A glutamate, set among other acidic residues on a helix, marks this binding site on a Penicillium NACHT-NTPase and P-loop NTPases N-terminal domain-containing protein.

Target sequence: MTFAEPALNLILGDTINALKKAERNSGDPNLGNAPAIFRETAVRIPSLLTYFEKFKQHLDTTMMVEEFPRSAIRTMEICEENATRVNEIFSGVVGSSNAAAQYRKVARGDQLEDLMKKILTDAIEMSNITQLAVIRGAEVEELNKALRSFMAMPASLPENQSAYSFDNSGSGYQNINTSTGNQYNNTGPGNMFTGTIRGLKMSK

Starting nanobody (VHH): QLQLVESGGGLVQAGGSMRLSCAASGTGRVVMMGWHRQAPGKQRELVAKIYDTSTRYDDSVKGRFTISRDNTKNTVYLQMNSLKVEDTAVYYCAAIVRTGGYKLYWGQGTQVTVSS

That glutamate is target E80, which forms salt bridges with binder K49 and R56. Numbering is sequential along each chain and follows no antibody scheme. Every structure and outcome here is computed, and none has been tested experimentally. Each variant is compared with its parent sequence, the best design so far.

## Variant 1

Q: Imagine the parent sequence with R56S and R98Q. How would its affinity compare?

A: Predicted affinity is far lower. In CDR2, R56S removes the salt bridge to target E80, while in CDR3, R98Q removes a positive charge beside target R70. No reliable pose emerges, and the two effects cannot be separated.

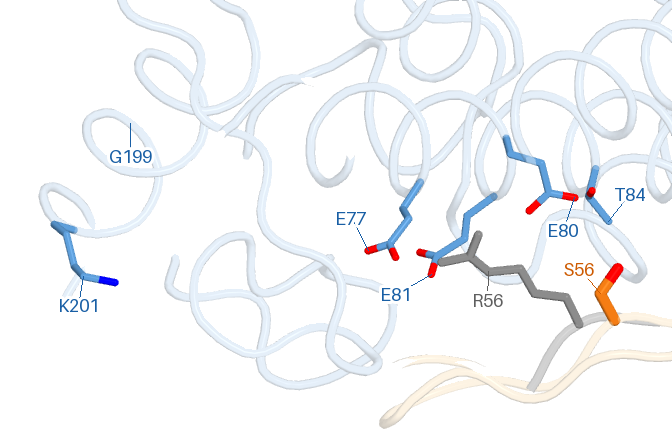
R56S near target E77, E80, E81 and T84, with the old side chain gray, the new one orange and target residues blue. Dashes in these pictures mark polar contacts in a single prediction; the text counts only contacts that most of the models share.

## Variant 2

Q: How is binding affected by R56T?

A: Very negatively, by prediction. Arginine lies against target E80 and pairs with its charge. Short, neutral threonine probably offers too little in exchange, though its placement is uncertain.

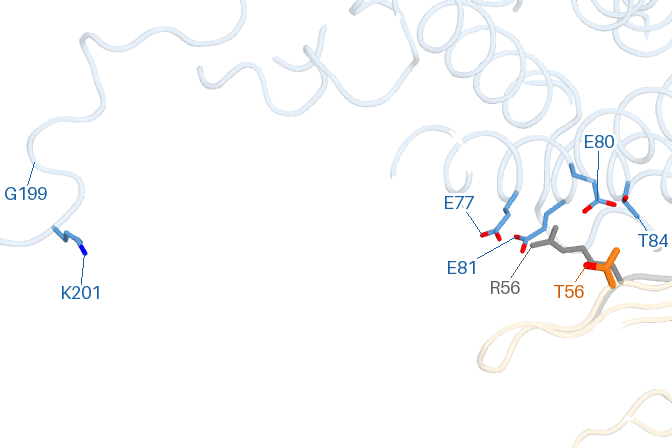
R56T near target E77, E80, E81 and T84.

## Variant 3

Q: Can you tell me what D52K and Y102R do to affinity?

A: They sharply lower predicted affinity, leaving no dependable pose. Binder D52 has no steady partner, but Y102 in CDR3 rests on target R70 and I73. Arginine there may repel R70, although D52K could share the blame.

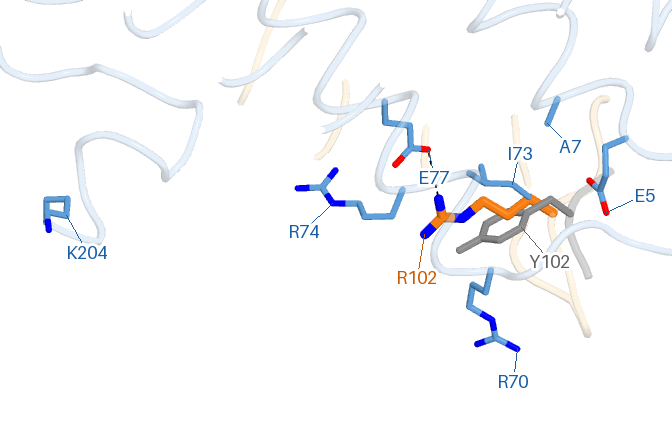
Y102R near target R70, I73, R74 and E77.

## Variant 4

Q: Does R56Y make a better or a worse binder?

A: A far worse one is predicted, with no trustworthy pose. Tyrosine cannot keep the salt bridge to target E80, and a bulky ring apparently does not compensate.

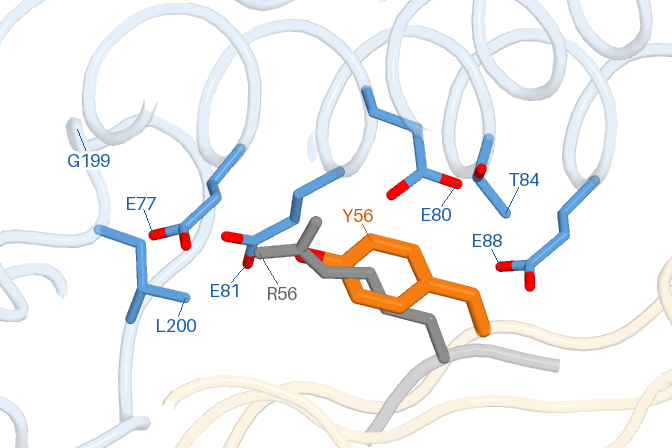
R56Y near target E77, E80, E81 and T84.

## Variant 5

Q: Is Y51H beneficial, detrimental or neutral?

A: Strongly detrimental to predicted binding. Y51 in CDR2 leans on target E77. The smaller histidine may fail to fill that space, but the complex is too uncertain to show it.

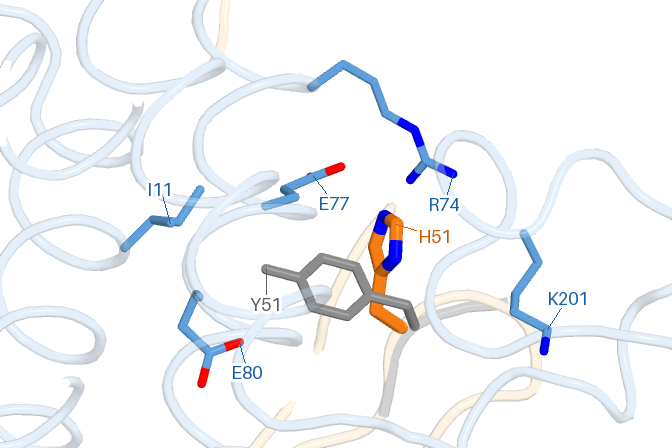
Y51H near target I11, E77 and E80.

## Variant 6

Q: What do G28L and K103E do to affinity?

A: They raise predicted affinity, and both enter the parent sequence. Neither binder position 28 in CDR1 nor 103 in CDR3 has a steady target contact before or after. The pose shifts, but the contacts do not explain the gain.

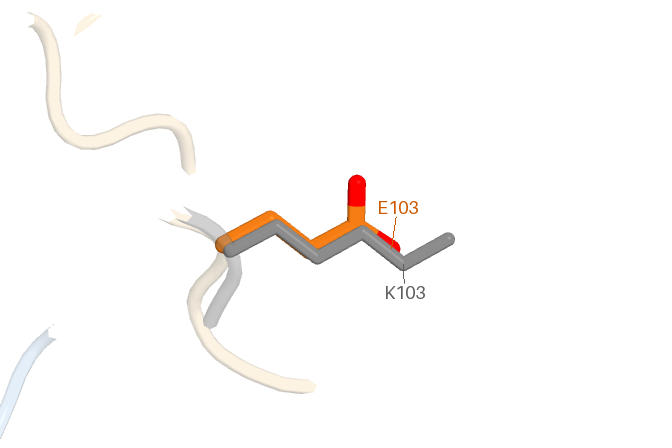
K103E, with no target residue close enough to draw.

## Variant 7

Q: Suppose the only change is L104P. How would affinity compare?

A: It is predicted to be far lower, and the binder cannot be placed reliably. L104 in CDR3 covers a nonpolar patch of target P6, A7 and L10. Proline probably loses that packing and may distort the binder's backbone.

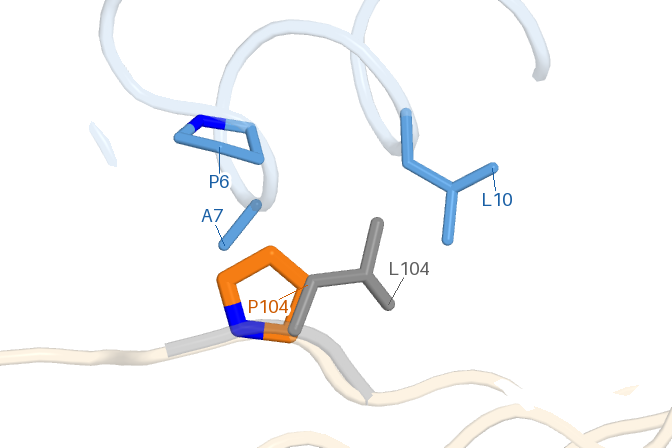
L104P laid onto the earlier pose, near target P6, A7 and L10.

## Variant 8

Q: How is binding affected by D52W?

A: Negatively, by prediction. D52 in CDR2 only grazes target K201 in this parent sequence, and tryptophan finds no lasting partner as the pose shifts. So faint a contact hardly explains the loss.

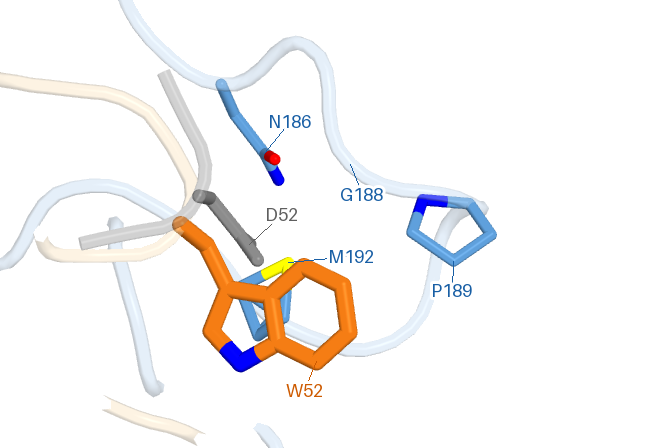
D52W near target N186, G188, P189 and M192, with the old binder laid onto the new pose.

## Variant 9

Q: Can you say what R29S and T55L do to affinity?

A: They raise computed affinity, and both are carried forward. R29 in CDR1 just brushes target K204, and serine has no steady contact. Position 55 in CDR2 has none with either residue. The binder shifts, with no new contact at either position to explain the improvement.

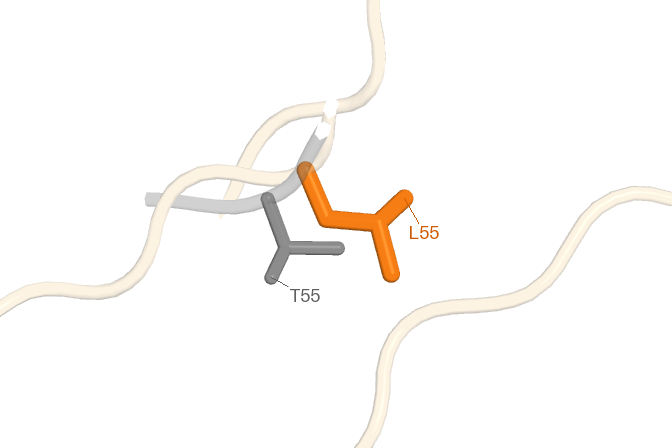
T55L, with no target residue near enough to show.

## Variant 10

Q: Do R56K and G101A make a better or a worse binder?

A: A worse one, as modelled. Binder R56 now forms salt bridges with target E80 and E81 and hydrogen-bonds to the backbone of E77. In a shifted pose, lysine keeps the E80 bridge and gains a hydrogen bond to target T84, but loses E77 and E81. G101A in CDR3 loses a glancing contact with target E67, so either mutation could be responsible.

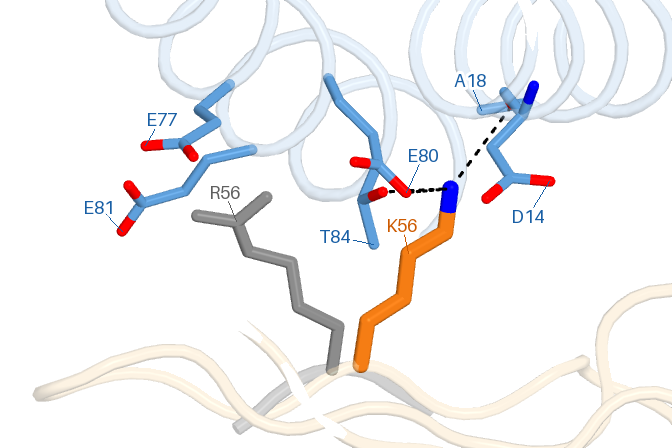
R56K near target E77, E80, E81 and T84.

## Variant 11

Q: Which label fits R56I: beneficial, detrimental or neutral?

A: Beneficial to predicted binding, so it joins the parent sequence. The pose adjusts, and isoleucine trades arginine's salt bridges and hydrogen bond for packing against target E80, E81 and T84. Glutamate and threonine both have nonpolar carbons, which isoleucine may fit better than the other replacements do. However, serine, threonine and tyrosine were tried in the starting design, so the background may also matter.

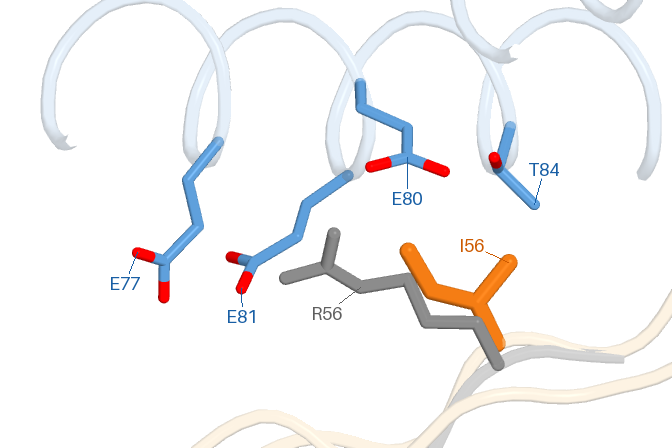
R56I near target E77, E80, E81 and T84.

## Variant 12

Q: Imagine adding Y57D and R98S. How would affinity compare?

A: Predicted affinity is lower. Binder S98 replaces a like-charge encounter with a hydrogen bond to target R70, but gives up packing. In CDR2, Y57 skims target T84, whereas D57 brings negative charge close to target E88. That repulsion is a plausible cause, though it is not isolated.

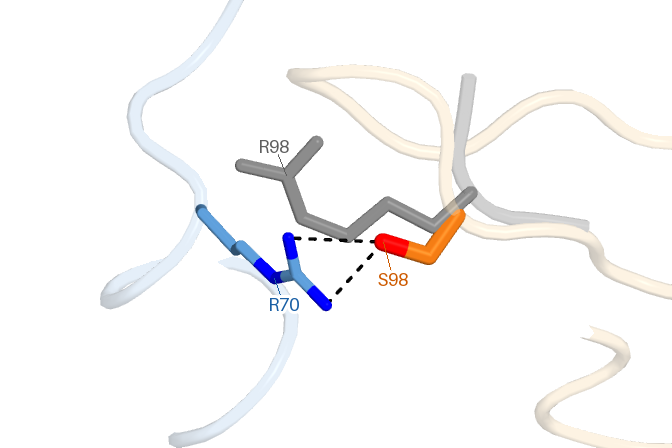
R98S beside target R70.

## Variant 13

Q: How is binding affected by K49H and Y51I?

A: Very negatively, by prediction, and no convincing pose remains. K49 in CDR2 bridges target D14 and E80, while binder Y51 rests on target E77 and hydrogen-bonds to E80. Histidine is mostly uncharged and isoleucine has no hydroxyl, so this polar network probably comes apart.

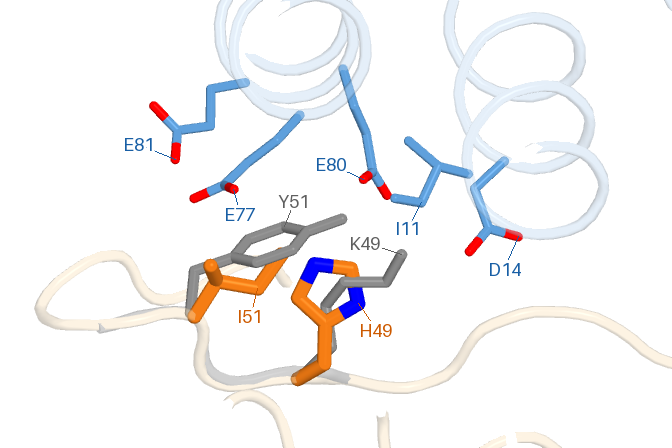
K49H and Y51I laid onto the earlier pose, near target D14, E77 and E80.

## Variant 14

Q: Can you tell me what S54T and R98E do to affinity?

A: They leave predicted affinity about unchanged, and neither is kept. As the pose shifts, binder E98 gains a salt bridge to target R70, while position 54 in CDR2 swaps a hydrogen bond with target E81 for packing. The effects may cancel, or both may be small.

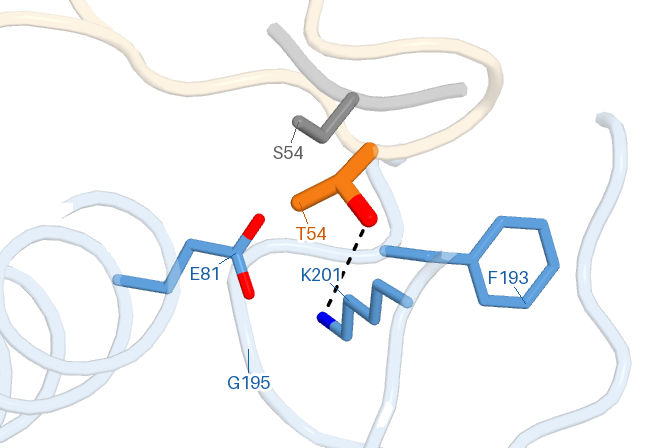
S54T near target E81, F193, G195 and K201.

## Variant 15

Q: Would you judge the K49Y variant a better or a worse binder?

A: A far worse binder is predicted, with its pose unresolved. Tyrosine cannot form lysine's salt bridges to target D14 and E80, which suggests that this pair of acids needs a positive partner.

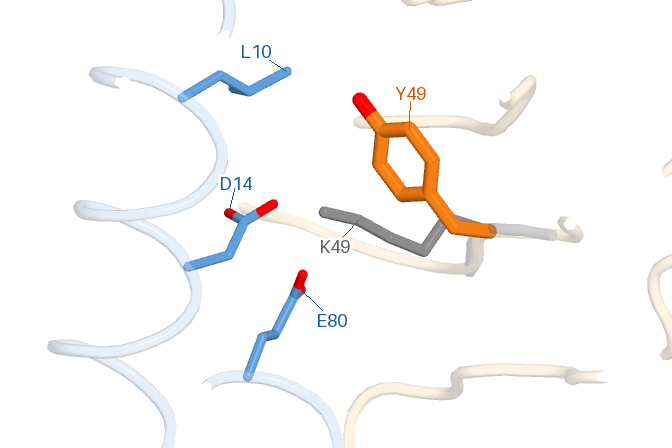
K49Y laid onto the earlier pose, near target L10, D14 and E80.

## Variant 16

Q: Is L55T beneficial, detrimental or neutral?

A: Neutral for predicted binding, so the binder keeps L55. Neither side chain holds a target contact. This reversal hints that R29S supplies the gain in variant 9, although position 56 has changed since.

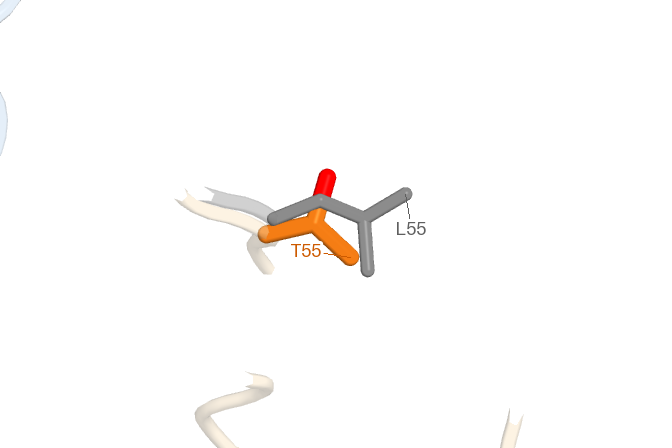
L55T, with no target residue close enough to draw.

## Variant 17

Q: What do K49M and L104D do to affinity?

A: They greatly lower expected affinity, and no reliable pose is found. Methionine removes the charge that pairs with target D14 and E80, while aspartate would put a charge against nonpolar target P6, A7 and L10. Either could account for the loss.

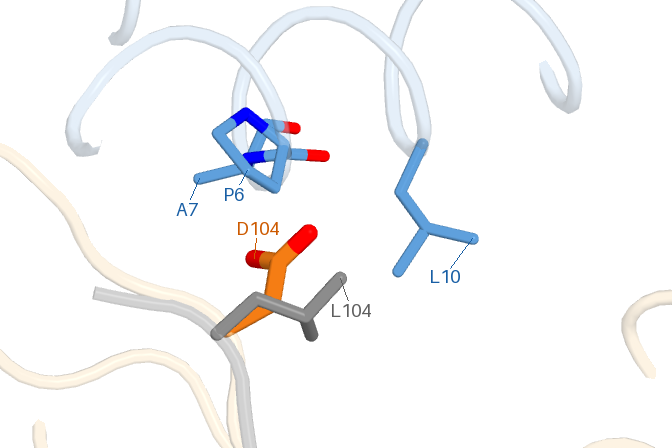
L104D laid onto the earlier pose, near target P6, A7 and L10.

## What the predictions favor

The best design is variant 11, which carries G28L, R29S, T55L, R56I and K103E. It is predicted to bind far better than the start, with a confidently modelled interface.

Final sequence: QLQLVESGGGLVQAGGSMRLSCAASGTLSVVMMGWHRQAPGKQRELVAKIYDTSLIYDDSVKGRFTISRDNTKNTVYLQMNSLKVEDTAVYYCAAIVRTGGYELYWGQGTQVTVSS

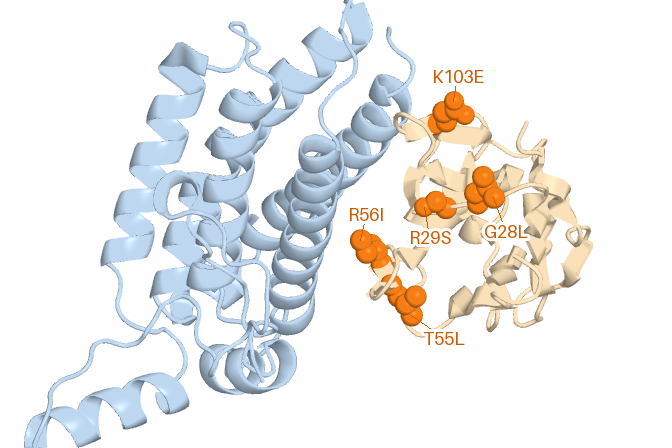
The whole final complex, with the target pale blue, the binder pale orange and side chains that differ from the start as orange spheres.

The predictions favor a binder with lysine at 49 to bridge target D14 and E80, and tyrosine at 51 to meet target E77 and E80. At binder position 56, isoleucine packed against target E80, E81 and T84 does better than arginine in the later background, despite the acidic surroundings.

They also favor keeping nonpolar cover over target P6, A7, L10 and I11, supplied by binder L104 with the untested I96 and W106. Binder Y102 retains its packing on target R70 and I73. Binder D58, D59 and K62 make polar contacts with target K21, N87 and E88 respectively, though no variant probes them. Binder position 55 appears tolerant, and pairing position 98 with target R70 brings no evident gain.

The binder changes to avoid, by these predictions, are loss of the charge at 49, histidine at 51, tryptophan at 52 and proline at 104, along with serine, threonine or tyrosine at 56. Aspartate at 57 or 104 and arginine at 102 also look unfavorable, though these, like serine at 56, appear only alongside another mutation.